User: The target is a DUF6751 family protein from Eubacteriales: MFPHTITLYNYTKAGYNRTVLRGVLWEDTKAKNVNKSGSAAVDSVRVFIPFDVDSGDAVYKLPADYQIAPAGSWTMQTKPKDFIVKGECSFAPVPGGSISELTQNYDALSITSVTTCDFGSLQHWEVGGK
The starting binder is a nanobody: EVQLVESGGRLVRTGGSLRLSCAASGFSVSDYYMGWFRQAPGKEREVVAAILGMTAFPWHADFVKGRFTISRDNAKNTVYLQMNSLKPEDTAVYYCAARDLDSTSDDDLYWGQGTQVTVSS

The two are predicted to dock like this:
């Protein structure tokens, strides 16, 4: 089981939904970017999320399905922009409220890429953030 | 000029132990996802173990249940697979694989030539 927890904030038309994901691998990529000459610092984090991650009562849906019926569900989107925070973040979005409190007052990262990796018994997403 | 060279595969008895080595050249193993896969006759290639991320977080498939241990030696630019309590079901060609940590596709794996492990009854 992977050792880390993240808090995920998914965009909906009515505001953001919050889901805690337990059993992920959070990796800071800043050291690799510094070691590469002339590298672009696109992502500062990579998160490995197994397909069977502990998402409590929430069910994963592909982005298109999530936008149709988001209740009780989570997804990972680069457009519209979703956010992640390392650990169990206490920020609770309000209906119709701005996400700016999260982005200004917490170490929130926007999701910039989602790659699906399926090697049979190793099934996971690799999620980039900055 | 990425190269992966596996070694250490041989015939062993059930219950025996074996250590496989994957010597890498053309890149630093700390900059790549490194893994061991295997393919038995008539079966598809399957992942056995991997080192995830720059912190070298080890992952092992359930079917090796603490019998196998992946490790990395950055000074030797080498990845190992320690195989204990071997079973006839472990008979396969074992492949080392690598993917650049900056790659956005899981299809960009580099493969070694493979090393044969045979476990006799």
């Amino acid at each position: 089981m992977f050792p880390h927890t993240i808090t995920l904030y998914n965009y909906t038309k009515a505001g953001y939904n919050r889901t805690v994901l337990r059993g992920v691998l959070w990796e800071d990529t800043k050291a690799k970017n510094v070691n590469k000459s002339g590298s672009a610092a696109v992502d500062s984090v990579r998160v490995f999320i197994p397909f069977d991650v502990d998402s409590g009562d929430a069910v994963y849906k592909l982005p298109a399905d999530y936008q149709i019926a988001p209740a009780g569900s989570w997804t990972m989107q680069t457009k519209p922009k979703d956010f992640i925070v390392k650990g169990e973040c206490s920020f609770a979005p309000v209906p119709g409220g701005s996400i700016s409190e999260l982005t200004q007052n917490y170490d929130a990262l926007s999701i910039t890429s989602v790659t699906t990796c399926d090697f049979g018994s190793l099934q996971h997403w690799e999620v980039g953030g900055k | 000029e990425v190269q992966l060279v596996e070694s250490g595969g041989r015939l062993v008895r059930t219950g025996g132990s074996l250590r496989l080595s994957c010597a890498a050249s053309g890149f630093s193993v700390s900059d790549y996802y490194m893994g061991w896969f295997r393919q038995a006759p008539g079966k598809e290639r399957e992942v056995v173990a991997a080192i995830l991320g720059m912190t070298a977080f080890p992952w092992h498939a359930d079917f090796v249940k603490g019998r196998f241990t992946i490790s990395r030696d950055n000074a030797k630019n080498t990845v190992y697979l320690q195989m204990n309590s071997l079973k006839p079901e472990d008979t396969a060609v074992y492949y080392c694989a690598a993917r650049d940590l900056d790659s956005t596709s899981d299809d960009d794996l580099y493969w070694g030539q493979g090393t044969q492990v045979t476990v006799s009854s």
How does it sit?

Expert: It lies mainly across the target's strands. In CDR2, L52, F57 and W59 gather around target F2, while M54 and T55 make backbone hydrogen bonds to target E27. Framework F37 and V47 join CDR3's D106 and L109 around target F119. Binder Y33 hydrogen-bonds to target R46, and binder R99 and D102 form salt bridges with target E126 and K36. All structures and binding changes here are computed predictions, not observations.

User: Rate the first step, M54->I + A56->G: helps, hurts, or neutral? Binder M54 touches target E27 and K32; A56 has no lasting contact.

Expert: It helps predicted binding, and both mutations carry forward. I54 keeps the contacts with target E27, and binder T55 gains packing and another hydrogen bond there. The loop may settle better, though neither mutation can be credited alone.

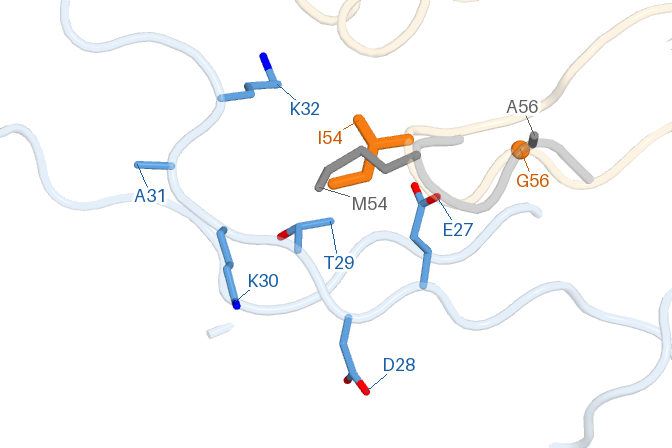
M54->I + A56->G near target E27 and K32, with old side chains gray, new ones orange and target residues blue. Each close-up shows one of several predicted models, with close polar atoms joined by dashes; the discussion ignores those that don't recur across predictions.

User: Binder I54 rests on target E27, and D106 on target F119. Judge I54->H + D106->E: does binding drop?

Expert: No, it is predicted to hold steady, so neither is kept. H54 additionally reaches target K30, while E106 adds target C117 and D118, hydrogen-bonding to the latter's backbone. Extra contacts need not mean a better design.

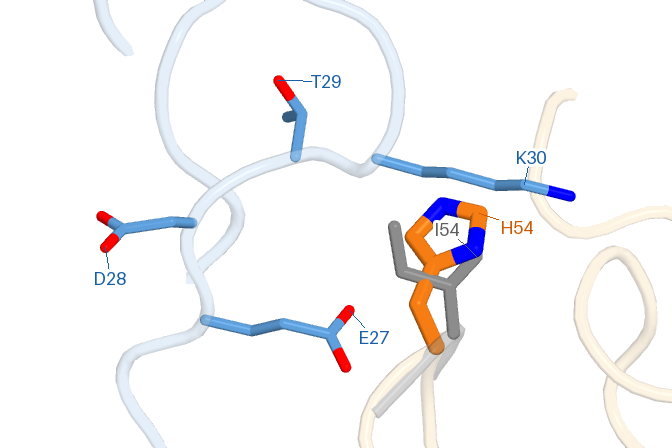
I54->H beside target E27 and K30.

User: Binder T55 bonds to and lies against target E27, and D106 still touches target F119. How would binding shift with T55->E + D106->S?

Expert: It is predicted to strengthen, making this the best design so far. E55 keeps only the backbone bond to target E27, and S106 sits against target C117. A small, uncharged serine may suit that patch, but the two effects aren't separated.

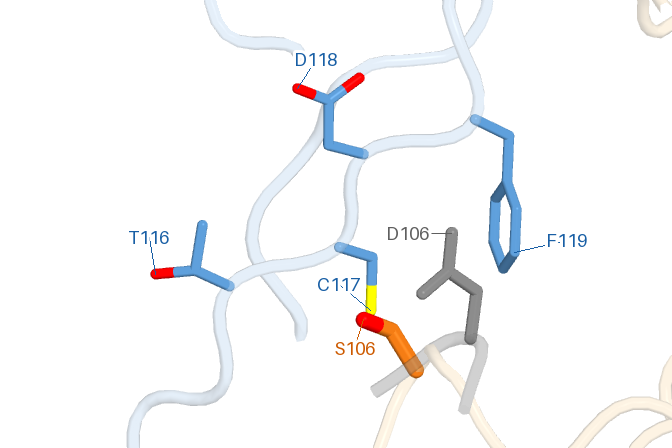
D106->S beside target C117 and F119.

User: Binder W59 covers target F2, S121 and L122; D100 has no stable partner. True or false: W59->Y + D100->S binds less tightly than the best design so far.

Expert: True, far less tightly in the prediction, and both are dropped. Y59 retains only target L122, S100 stays unengaged, and binder D102 loses its bridge to target K36. The smaller ring probably covers too little of this largely nonpolar patch.

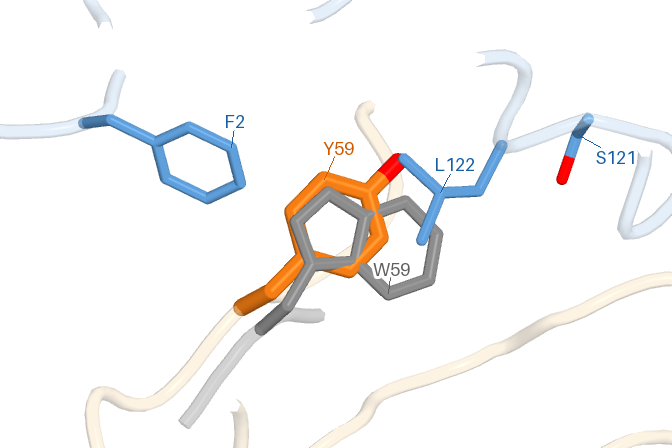
W59->Y with target F2, S121 and L122.

User: Binder Y33 now leans on target F48 and E126, and L101 makes a backbone bond to target R46. Is binding gained or reduced with Y33->H + L101->W?

Expert: Predicted binding is greatly reduced, so neither stays. H33 hydrogen-bonds to target E126, and W101 spreads over target T29, K32 and R46. Packing around target F119 rearranges, and contacts with target S121 and C117 go. The bulky tryptophan may nudge the binder aside, though histidine could share the blame.

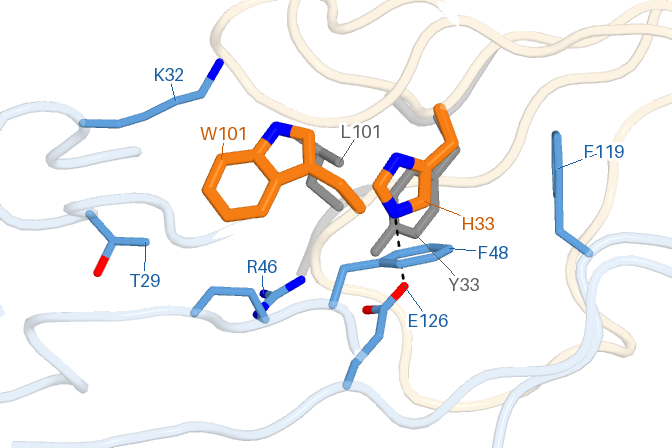
Y33->H + L101->W among target K32, R46, F48 and E126.

User: Suppose the binder takes L101->H + D102->Y, where L101 bonds to target R46 and D102 pairs with target K36. What happens to binding?

Expert: Modelled binding stays put, and so does the design. H101 preserves the backbone bond, which needs no particular side chain. Y102 trades the salt bridge for packing on target N33 and a bond to its backbone, perhaps an even exchange. Binder W59 slips off target F2.

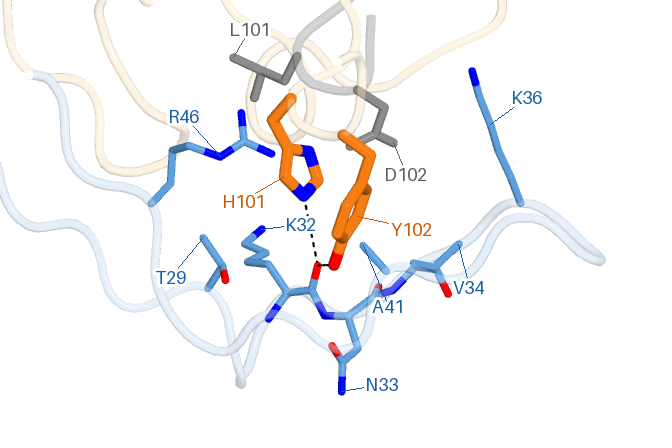
L101->H + D102->Y near target N33, K36 and R46.

User: Binder D100 has no steady contact, and L109 meets target F119. Rate D100->F + L109->M: helps, hurts, or neutral?

Expert: It hurts predicted binding and is discarded. F100 finds no partner, while M109 still meets target F119. The cost may be indirect, since binder D102 loses target K36 and binder S106 loses target C117.

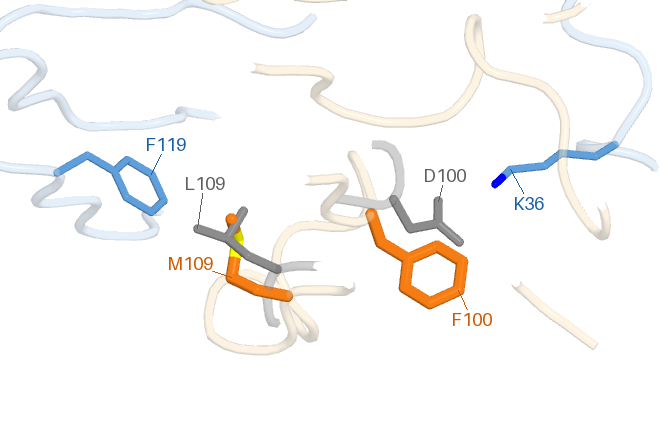
D100->F + L109->M with target K36 and F119.

User: Judge Y33->Q, which removes the CDR1 ring lying against target F48 and E126: does binding drop?

Expert: No, computed binding climbs, and Q33 carries forward. It only grazes target H124 and E126, but binder L101 now nestles against target R46, even as W59 leaves target F2. A slimmer, neutral side chain may let its neighbors seat better.

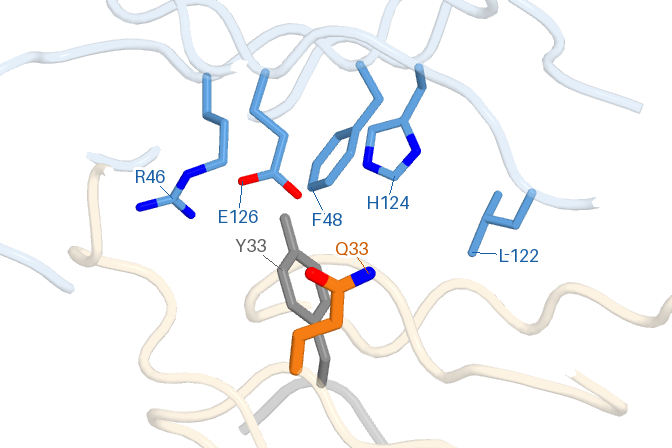
Y33->Q among target R46, F48, H124 and E126.

User: Binder S30 brushes target K32, and L109 lies on target F119. How would binding shift with S30->E + L109->F?

Expert: It is not expected to shift, so neither is adopted. E30 forms no salt bridge, still just brushing target K32. F109 holds target F119 while binder F37 loses it, and W59 regains target F2. These changes may cancel.

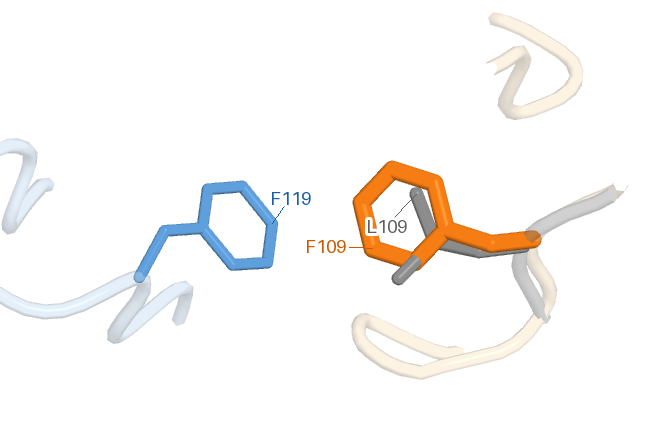
L109->F beside target F119.

User: Binder Q33 grazes target H124 and E126; F57 covers target F2, P3 and L25. True or false: Q33->Y + F57->Y binds less tightly than the best design so far.

Expert: True, as modelled, so both are dropped. Y57 covers the same residues and Y33 skims target E126, but binder L101 loses its packing on target R46, and D102 its bridge to target K36. Undoing the helpful glutamine may be explanation enough, leaving Y57's effect uncertain.

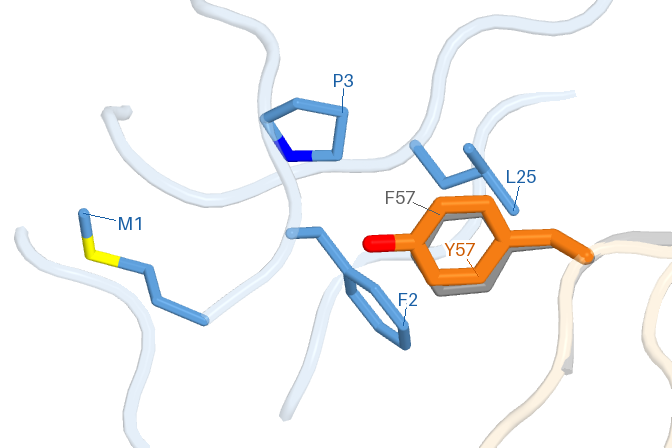
F57->Y against target F2, P3 and L25.

User: Binder Q33 only skims target H124 and E126, as T104 does target T115. Is binding gained or reduced with Q33->R + T104->G?

Expert: Reduced, in the prediction, and neither is kept. R33 bridges to target E126 and touches target F119, but brings its positive charge close to target R46, where binder L101 loses packing. G104 has no lasting contact. Repulsion, a looser loop or both may be responsible.

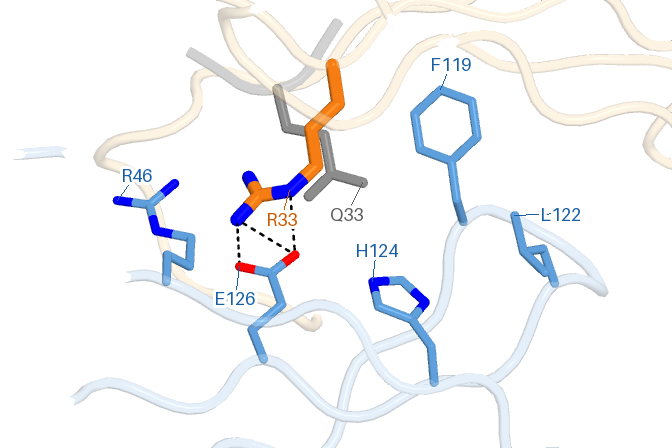
Q33->R near target R46, F119 and E126.

User: Binder W59 currently rests on target S121 and L122. If W59->Q comes in alone, what happens to binding?

Expert: Predicted binding decreases sharply, so tryptophan stays. Q59 touches target F2 and L122, and binder V47 reaches target S121 and L122, but binder D31 loses its bridge to target K32 and S106 leaves target F119. With the earlier tyrosine step, this suggests the site needs tryptophan's broad ring system.

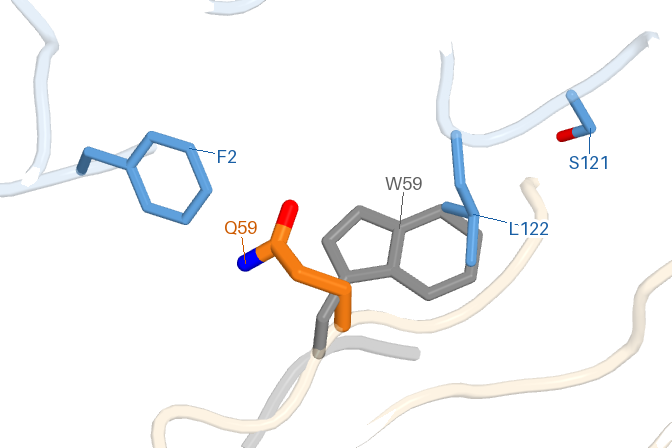
W59->Q with target F2, S121 and L122.

User: Binder S106 now hydrogen-bonds to the backbone of target T116 and touches target C117 and F119. Rate S106->Y: helps, hurts, or neutral?

Expert: It hurts computed binding, and serine remains. Y106 keeps the packing but loses the hydrogen bond, probably because its hydroxyl sits too far out to reach the same backbone.

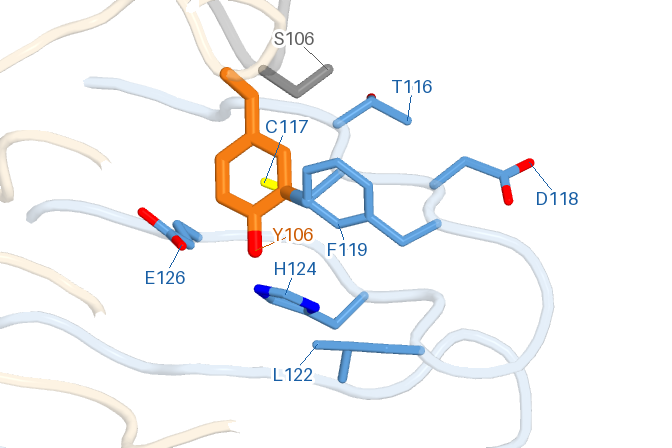
S106->Y beside target T116, C117 and F119.

User: Binder F57 covers target F2, P3 and L25, and in this design D100 pairs with target K36. Judge F57->S + D100->E: does binding drop?

Expert: Yes, it is predicted to drop steeply, and neither carries forward. S57 reaches only target L25, neither binder E100 nor D102 bridges to target K36, and I54 leaves target K32. Losing the aromatic cover is a likely cause, though the lost bridges may contribute.

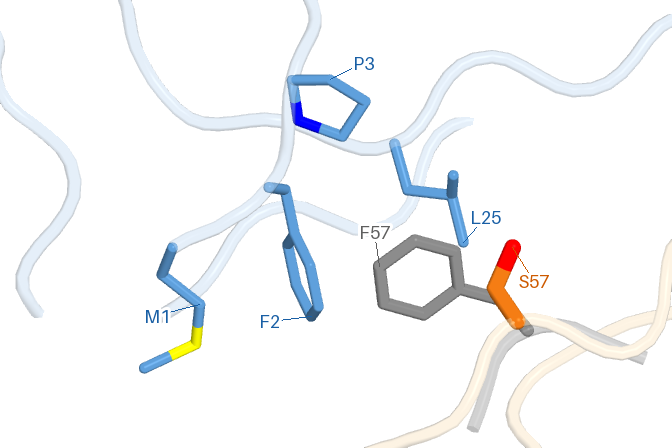
F57->S against target F2, P3 and L25.

User: Binder S30 makes only glancing contact with target K32. How would binding shift with S30->N?

Expert: Predicted binding hardly shifts, so serine stays. N30 is just as loosely engaged, and binder F37 loses target F119. Position 30 seems too peripheral to matter much, which also fits the glutamate step.

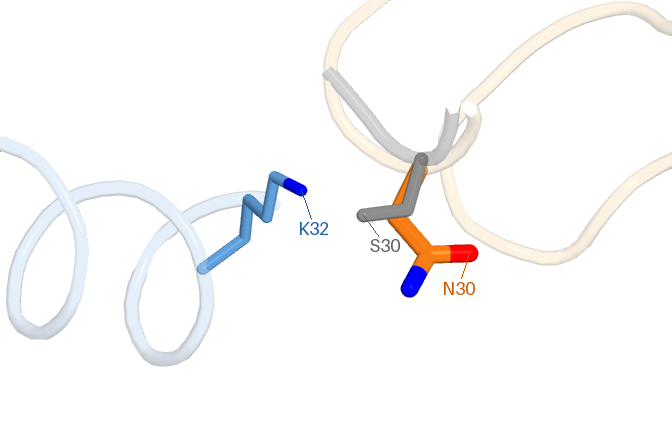
S30->N near target K32.

User: Binder E55 makes a backbone bond to target E27. True or false: E55->D binds less tightly than the best design so far.

Expert: True, modelled binding is weaker, so glutamate stays. The binder takes a different pose, with D55 off target E27 and just grazing target R18. The contacts don't explain why a shorter side chain of the same charge does this.

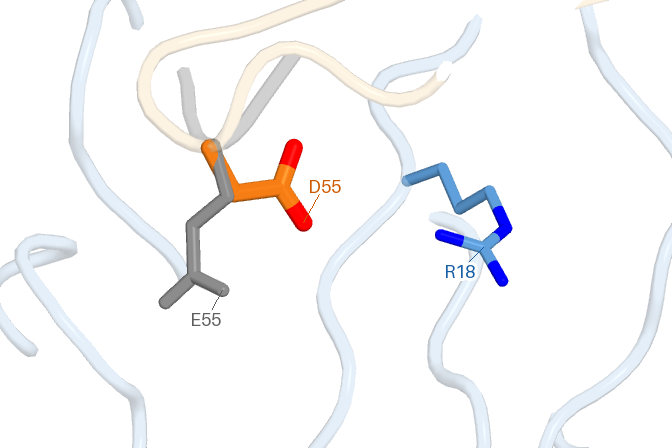
E55->D near target R18, with the old binder laid onto the new pose.

User: Binder I54 touches target E27 and K32, and D100 bridges to target K36. Is binding gained or reduced with I54->L + D100->S?

Expert: Neither; predicted binding is about the same, and the pair is not kept. L54 reproduces isoleucine's contacts, while S100 gives up the bridge. That bridge looks dispensable, which points to W59->Y as the main cost when it accompanies D100->S.

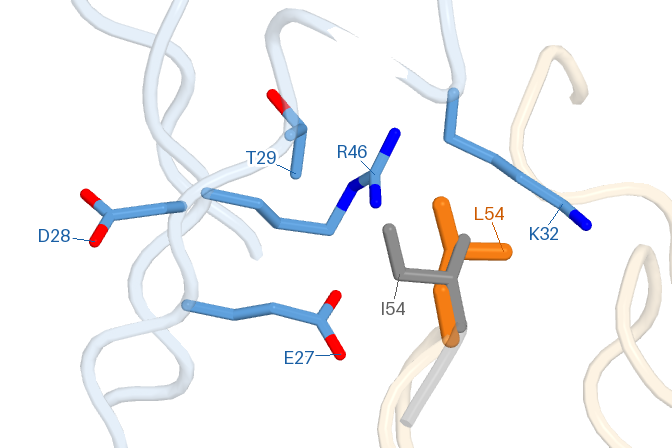
I54->L beside target E27 and K32.

User: Which design comes out best overall?

Expert: The one carrying Y33->Q + M54->I + T55->E + A56->G + D106->S: EVQLVESGGRLVRTGGSLRLSCAASGFSVSDYQMGWFRQAPGKEREVVAAILGIEGFPWHADFVKGRFTISRDNAKNTVYLQMNSLKPEDTAVYYCAARDLDSTSSDDLYWGQGTQVTVSS
It is predicted to bind far better than the start, with moderate confidence in the modelled interface.

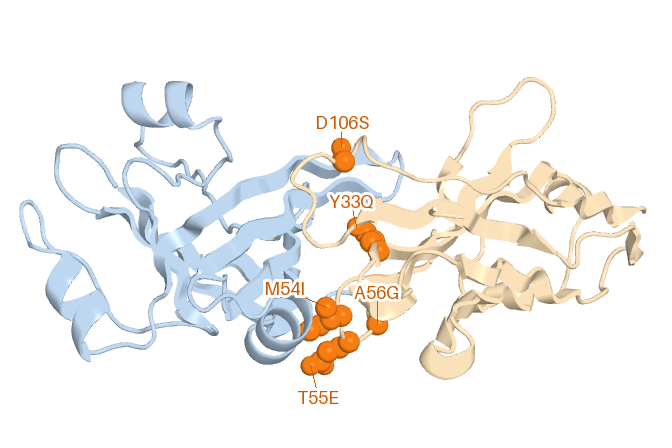
The whole final complex, target pale blue and binder pale orange, with side chains that differ from the start as orange spheres.

User: What does this target want from a binder?

Expert: The predictions favor aromatic cover from CDR2: W59 on target S121 and L122, and F57 on target F2, P3 and L25. Binder F37, V47 and L109 give target F119 nonpolar surroundings, and a small S106 bonds to the backbone of target T116. Backbone bonds from binder positions 54 and 55 hold target E27, with some freedom of side chain at 54 and glutamate favored over aspartate at 55. At binder position 33, a slim, neutral glutamine fares best.

Charges complement the target in the best model: binder R99 faces target E126, and binder D31, D100 and D102 face the basic patch of target K32, K36 and R46, although single bridges appear replaceable.

The predictions argue against shrinking W59 or putting tyrosine at binder position 33 or 106. Less certainly, because the mutations come in pairs, they also disfavor removing the ring at 57, arginine at 33 and tryptophan at 101.